Interviewer: The target is acylphosphatase from Protostomia, possibly just one domain of it.

Target sequence: MNSNPSKSKPSVTRTSLTSQRGSLPSTTTGGLVSIDFEIRGKVQGVHFRKYTQRKATELRLRGWCKNTEHGTVAGRMEGERLQIDMMKDWLKRVGSPKSRIDGADFKTAKAISSFSYGDFQIIK

Starting binder sequence: SMYTLTVEIESGGNTTTFQYTFTADSPGAFEELLKAIREDVAEILDKEILEEFLKHLRSFLRYFFKFIEKAKKKGKKSRPKTITFVYVINQ

Here is the predicted structure of the unmutated complex.
């Protein structure tokens, strides 16, 4: 397929195109971190876990989340620092459409050398 | 600042990847990025899936641009400049 004539557009430049079978490894040089979280508020019965799974997947995060017996949603997420920061902000300020987030607790982030999970799952 | 966006489209066992570098504070960067991605992705997605993909991509980029703008106003130190958007095609 045709390469774009690179007409002096300093805002955006495509740097690569790759199609591969299977998951591609991350091409970033950022370190992976793991962080546990617990979200308080009206977060059960409002599809919070489903929206969390969707957002985490979009951000290339892996881990899990679940409803707790205390009425909260708890979980673990692993990924690059920038994407973890975006997910923390989303969990604190956005959530699912019908949720109300009263607070969010994040444990100290830990550096990890590789992912512990293959995707982001909702667990029981 | 200069950023690298990786767009991954997963369908079945296959992944197609596009990468872009862009200057987030350049006027029109948001729309130029959307246009570039639309042109590339339109070659591999049919029309209906393309429009759904673009809806999610636009939402992601809008959030990302707001996120980095707020980080700059807080005087945050140097941050990683690479971000990935993953779109999974359901069957």
């Amino acid at each position: 397929m045709n390469s774009n004539p690179s007409k002096s557009k300093p805002s955006v430049t495509r740097t690569s195109l790759t199609s591969q079978r299977g998951s591609l490894p991350s091409t970033t040089t950022g370190g992976l971190v793991s962080i546990d979280f617990e979200i308080r508020g009206k977060v059960q019965g409002v599809h919070f876990r489903k929206y969390t799974q969707r957002k985490a997947t979009e951000l290339r995060l892996r881990g899990w989340c679940k409803n707790t017996e205390h009425g909260t949603v708890a979980g673990r997420m692993e990924g690059e620092r920038l994407q973890i920061d975006m997910m923390k902000d989303w969990l604190k300020r956005v959530g699912s459409p019908k949720s109300r987030i009263d607070g969010a607790d994040f444990k100290t982030a830990k550096a990890i050398s590789s992912f512990s999970y293959g995707d982001f799952q909702i667990i029981k | 600042s200069m950023y690298t966006l990786t767009v991954e489209i997963e369908s079945g066992g296959n992944t197609t990847t596009f990468q872009y570098t862009f200057t987030a504070d350049s006027p029109g960067a948001f729309e130029e990025l959307l246009k570039a991605i639309r042109e590339d992705v339109a070659e591999i997605l049919d029309k209906e899936i393309l429009e759904e993909f673009l809806k999610h991509l636009r939402s992601f980029l809008r959030y990302f641009f707001k996120f980095i703008e707020k980080a700059k106003k807080k005087g945050k130190k140097s941050r990683p400049k690479t971000i990935t958007f993953v779109y999974v095609i359901n069957q």

Designer: All structures and binding outcomes here are computed predictions, not measurements.

Interviewer: Should T15V be considered a downgrade from the starting design?

Designer: No, it is predicted to be a lateral move, so the start remains the current lead. On the binder's second strand, valine keeps threonine's backbone pairing with target Gln20 and its packing on Leu24. It loses a hydrogen bond to the target's Gly22 backbone, which appears dispensable.

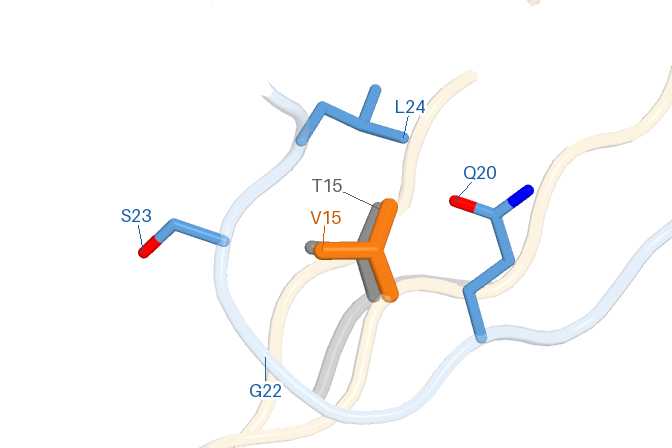
T15V beside target Gln20, Gly22 and Leu24, with the old side chain gray, the new one orange and target residues blue. The close-ups each come from a single predicted structure, whose polar contacts are dashed; the description keeps to bonds found in a majority of the models.

Interviewer: Does the F60M variant bind more tightly than the current lead?

Designer: No, predicted binding is far weaker. Phe60, on the binder's second helix, rests against target Leu59. Methionine yields no reliable complex, suggesting that a flexible chain cannot replace the ring there.

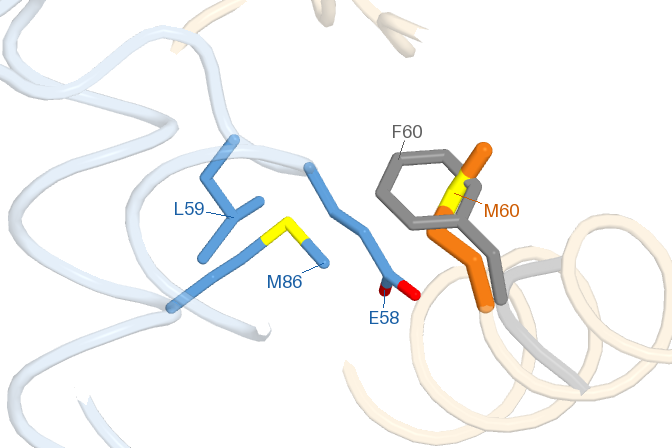
F60M overlaid on the earlier pose, near target Glu58, Leu59 and Met86.

Interviewer: Tell me what T15D/E43Q/V86I does to affinity.

Designer: It lowers predicted affinity sharply, leaving no trustworthy pose. Binder Thr15 and Val86 pair with the backbones of target Gln20 and Glu58 respectively, while Glu43 has no steady contact. A charge beside the target's greasy Leu24 could be costly, but the three mutations cannot be separated.

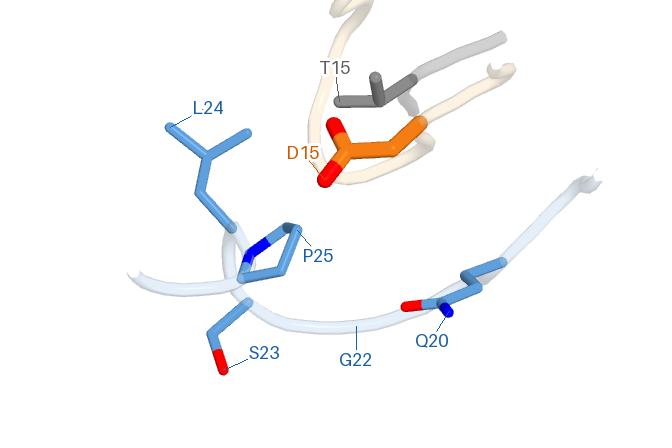
T15D near target Gln20, Gly22 and Leu24.

Interviewer: Is binding worse or better with N14S/T17Y/Q19Y?

Designer: Neither, by prediction. On the second strand, position 14 stays marginal. Tyr17 trades backbone pairing with target Thr18 for packing on Ser19, and Tyr19 gives up hydrogen bonds to target Ser16 while gaining contact with Leu17. Neighboring contacts also fade, so the new packing may only offset the losses.

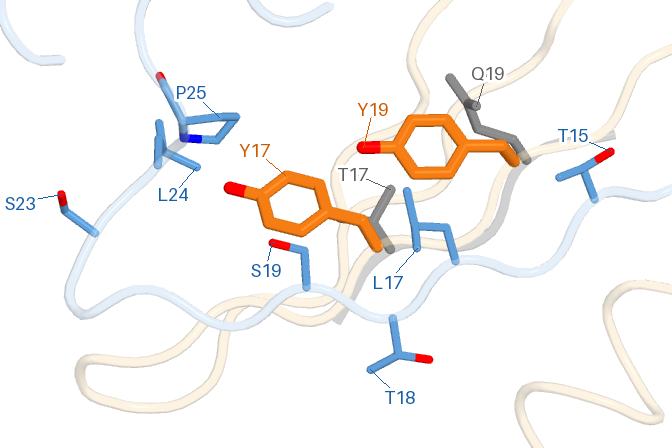
T17Y and Q19Y near target Thr15, Leu17, Thr18 and Ser19.

Interviewer: Would F64I be a step down?

Designer: Yes, a large predicted one, with no dependable pose. Phe64 reaches from the second helix to target Met86. Aromatic rings pack well against methionine, and the shorter, branched isoleucine probably cannot fill that space.

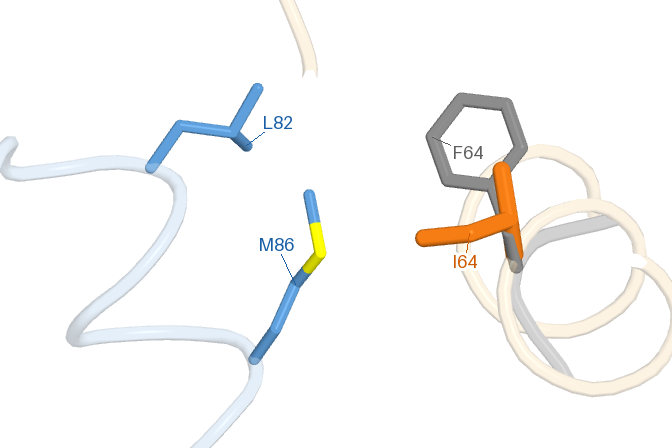
F64I near target Leu82 and Met86.

Interviewer: Does E32Y/F60W/I83N bind more tightly?

Designer: No, it is expected to bind far more weakly and has no convincing pose. Binder Glu32 only grazes the target, but Phe60 packs on target Leu59, and Ile83 on target Leu82, Gln83 and Met86. Enlarging one hydrophobic residue and making another polar could each do harm.

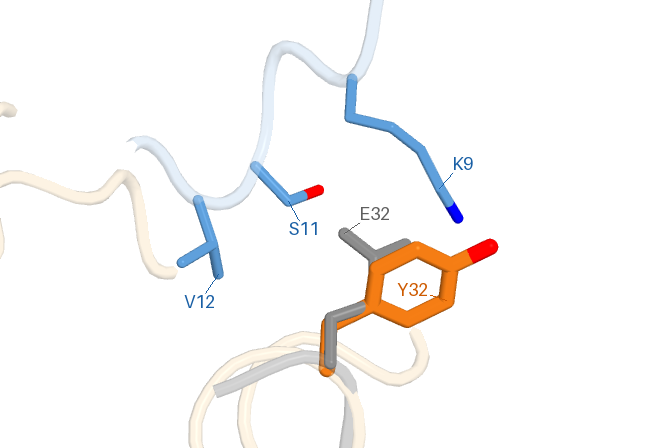
E32Y overlaid on the earlier pose, near target Lys9, Ser11 and Val12.

Interviewer: What does Y63W do to affinity?

Designer: It lowers it greatly in the prediction. Tyr63, on the second helix, packs on target Met86 and hydrogen-bonds to Asp89 and the Trp90 backbone. Tryptophan gives no reliable complex, perhaps because its double ring is too bulky.

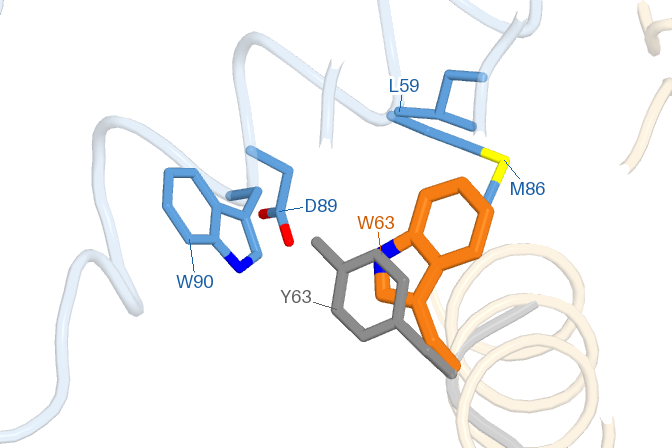
Y63W overlaid on the earlier pose, near target Met86, Asp89 and Trp90.

Interviewer: Is binding worse or better with P80S?

Designer: Better, as modelled, and this becomes the current lead. The contacts don't explain it: either residue in this binder loop merely brushes target Leu82, and binder Arg79 loses its salt bridge to target Asp85. Removing proline may let the loop relax.

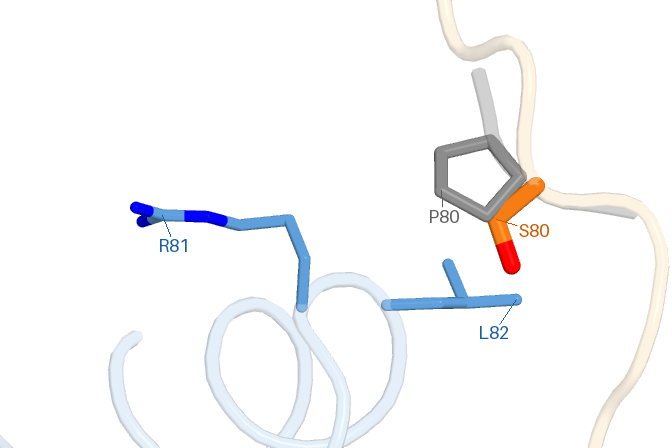
P80S near target Arg81 and Leu82.

Interviewer: Is K70E a downgrade?

Designer: No, it is computed to be roughly even, and the lead stands. Lys70, on the second helix, forms a salt bridge with target Asp89 but sits near the positive Arg93. Glutamate bridges to Arg93 and sits near Asp89, so either charge meets one attraction and one repulsion.

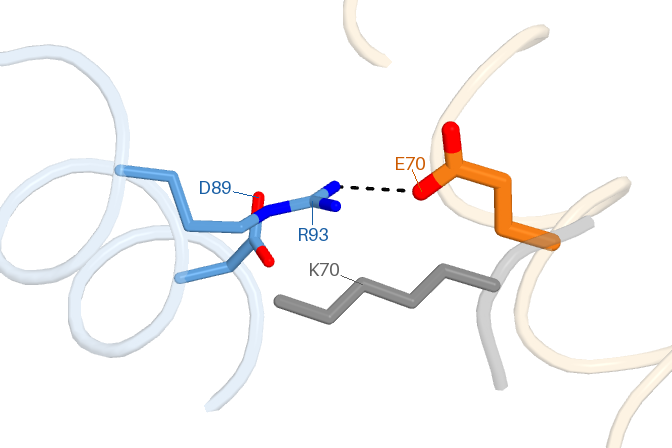
K70E near target Asp89 and Arg93.

Interviewer: Does T15V/Q19K/K70R bind more tightly?

Designer: No, predicted binding is essentially unchanged. Binder position 15 makes only slight contact before and after, while Lys19 gains backbone pairing with target Thr15. Arg70 keeps the bridge to target Asp89 and adds packing on Arg93. These additions bring no net benefit in this combination.

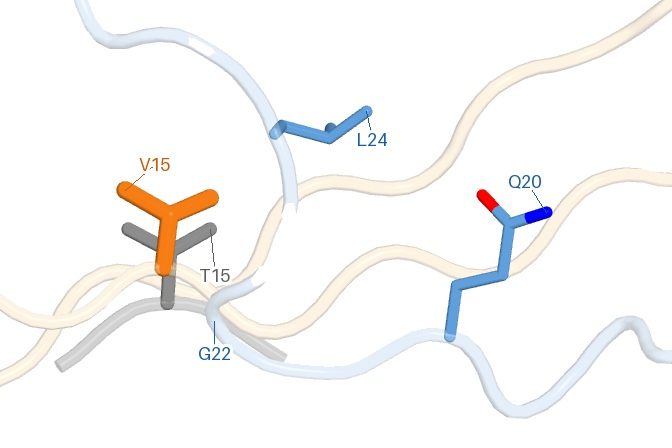
T15V near target Gln20, Gly22 and Leu24.

Interviewer: Tell me what S26D/Y63M/T84V does to affinity.

Designer: It raises predicted affinity, and all three mutations join the current lead. Asp26, in a loop, loses serine's hydrogen bond to target Ser11. Met63 gives up tyrosine's hydrogen bonds but packs on target Leu59 as well as Met86 and Trp90, and binder Phe60 now reaches Met86 too. On the third strand, Val84 keeps threonine's contacts with target Arg60 and Gln83. Closer hydrophobic packing is a plausible cause, though no single mutation can take credit.

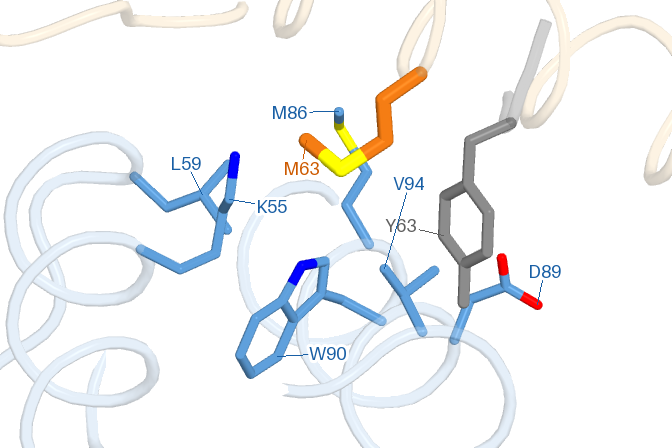
Y63M near target Leu59, Met86, Asp89 and Trp90.

Interviewer: Is binding worse or better with V86I?

Designer: Worse, according to the prediction. On the third strand, isoleucine keeps valine's backbone pairing with target Glu58 and packing on Glu58 and Arg60, but loses Thr57. Binder His56 gains contact with target Glu58, while binder Ile83 leaves target Met86. The extra carbon may nudge the strand out of place.

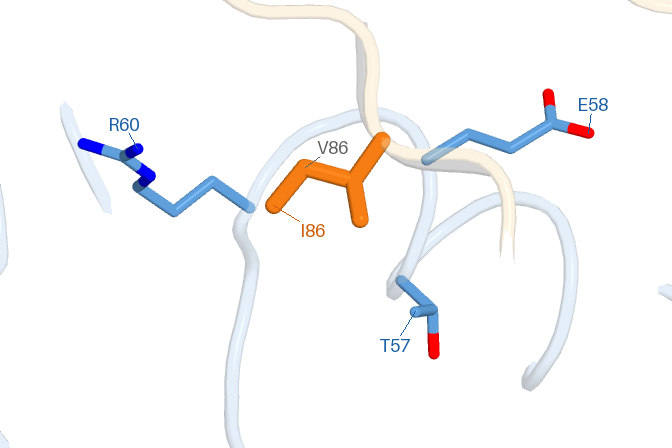
V86I near target Thr57, Glu58 and Arg60, with the old binder overlaid on the new pose.

Interviewer: Should F85K count as a downgrade?

Designer: Yes, a severe predicted one, without a credible pose. Binder Phe85 packs on target Glu58. Lysine might seem a natural partner for that acid, but the ring's bulk probably matters more, possibly for the binder's own fold too.

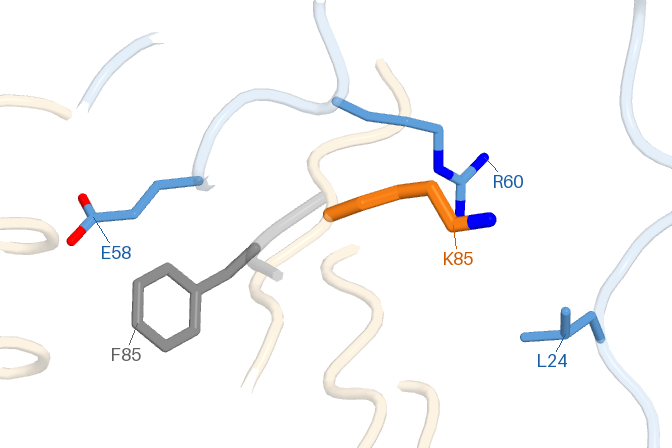
F85K overlaid on the earlier pose, near target Leu24, Glu58 and Arg60.

Interviewer: Does Q19R tighten binding?

Designer: No, modelled binding is about the same. Binder Gln19 has no steady contact in the current lead, and arginine pairs with target Thr15 only through its backbone. The side chain seems to contribute little.

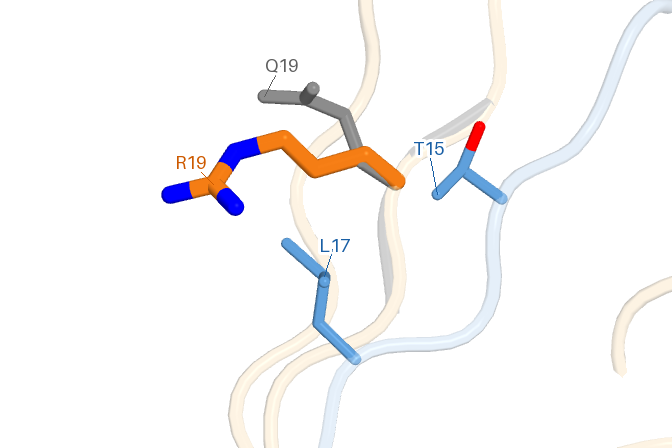
Q19R near target Thr15 and Leu17, with the old binder overlaid on the new pose.

Interviewer: What does E8M do to affinity?

Designer: It leaves predicted affinity about unchanged. Glu8, on the first strand, forms a salt bridge with target Arg60 and packs on Leu24, whereas methionine only skims both. That bridge is apparently optional.

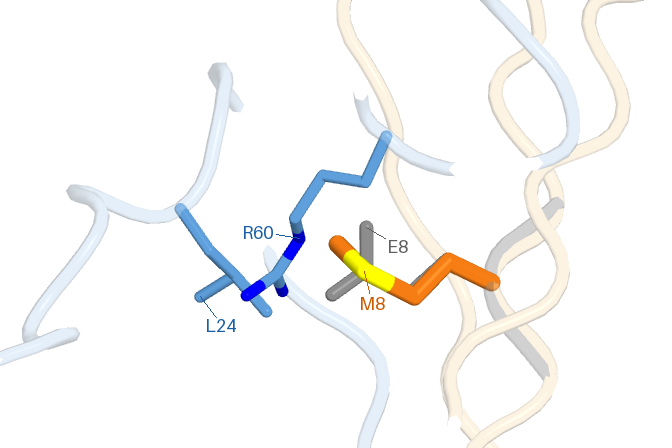
E8M near target Leu24 and Arg60, with the old binder overlaid on the new pose.

Interviewer: Is binding worse or better with E8R/E43K/V84T?

Designer: Much worse in the prediction, with no reliable pose. Binder Glu43 has no steady contact, and position 84, which packs on target Arg60, returns to a residue earlier leads tolerated. Arg8 would put a positive charge beside that same arginine, so repulsion is a reasonable suspect, though not isolated.

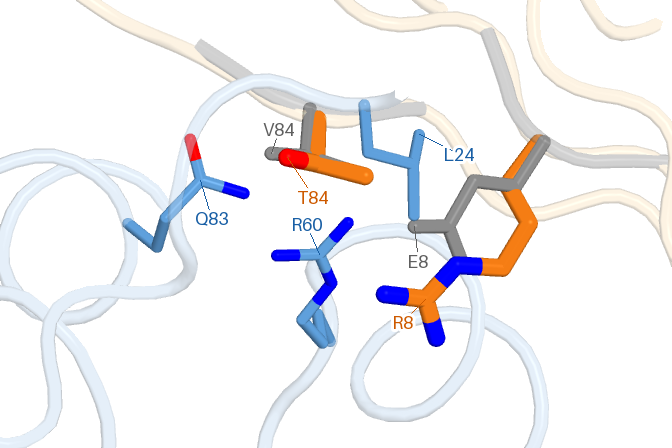
V84T and E8R overlaid on the earlier pose, near target Leu24, Arg60 and Gln83.

Interviewer: Is K70R alone a downgrade?

Designer: No, it is a predicted upgrade and becomes the current lead. Like lysine, arginine bridges to target Asp89 and lies near Arg93, but it also packs against Arg93. Flat guanidinium groups can stack despite sharing a charge, which may explain the gain. The earlier combination containing it showed none, so context seems to matter.

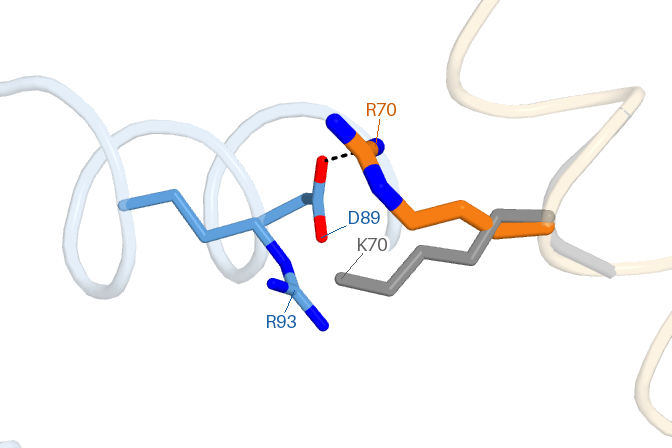
K70R near target Asp89 and Arg93, with the old binder overlaid on the new pose.

Interviewer: Does A36L bind more tightly?

Designer: No, computed binding hardly moves, so alanine stays. From the first helix, leucine packs on target Val12, which alanine scarcely reaches. Several binder residues already cover that valine, so another may add little.

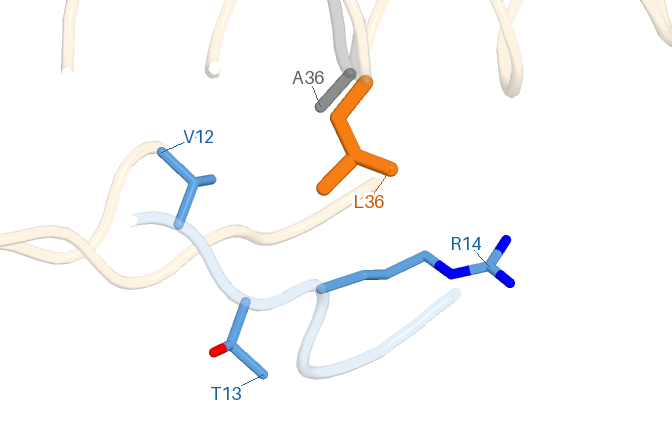
A36L near target Val12, Thr13 and Arg14.

Interviewer: Tell me what T15V/Q19K/Y87F does to affinity.

Designer: It lowers predicted affinity steeply. Val15 pairs with target Ser19 instead of Gln20 and loses Leu24, while Lys19 keeps target Thr15 but loses Ser16, suggesting a shifted strand. Binder position 87 has no steady contact either way. The first two mutations were tolerated in an earlier lead, but that difference in background prevents blaming Y87F alone.

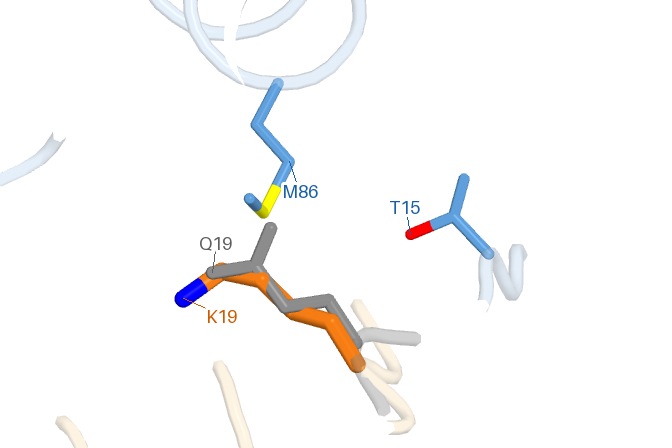
Q19K near target Thr15 and Met86, with the old binder overlaid on the new pose.

Interviewer: Which design comes out best?

Designer: The one carrying S26D/Y63M/K70R/P80S/T84V, predicted to bind far better than the start, with a confidently modelled interface.

Final binder sequence: SMYTLTVEIESGGNTTTFQYTFTADDPGAFEELLKAIREDVAEILDKEILEEFLKHLRSFLRMFFKFIERAKKKGKKSRSKTIVFVYVINQ

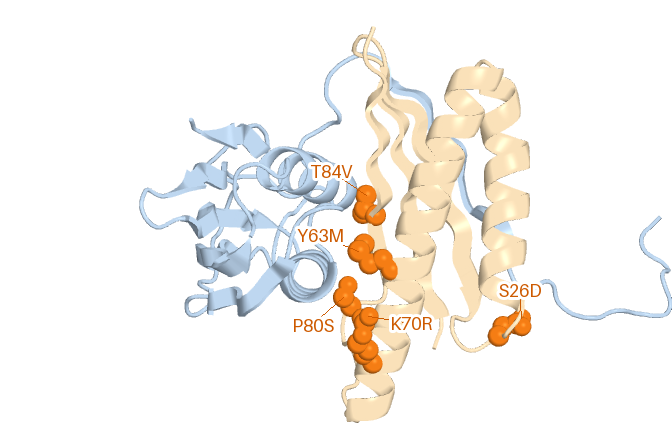
The final complex, with the target pale blue, the binder pale orange and side chains that differ from the start as orange spheres.

Interviewer: What does this target want from a binder?

Designer: The predictions favor backbone pairing on either side of a hydrophobic patch. The binder's second strand runs along target Thr13 to Gln20, with Tyr20, Phe22 and Leu33 covering target Val12 and Asp40 bridging to target Arg14. The third strand pairs with target Glu58, where the models prefer phenylalanine at binder position 85 and valine at 86.

Against target Leu59, Met86 and Trp90, they favor phenylalanines at binder positions 60 and 64, with methionine at 63 in the best combination and Phe67 alongside. Arginine at 70 suits the target's Asp89 and Arg93, and serine beats proline at 80. Binder positions 15 and 19 are often tolerant, though not in every combination.

They argue against replacing the rings at binder positions 60, 64 and 85, against extra bulk at 63 or 86 and, more tentatively, against a positive charge facing target Arg60.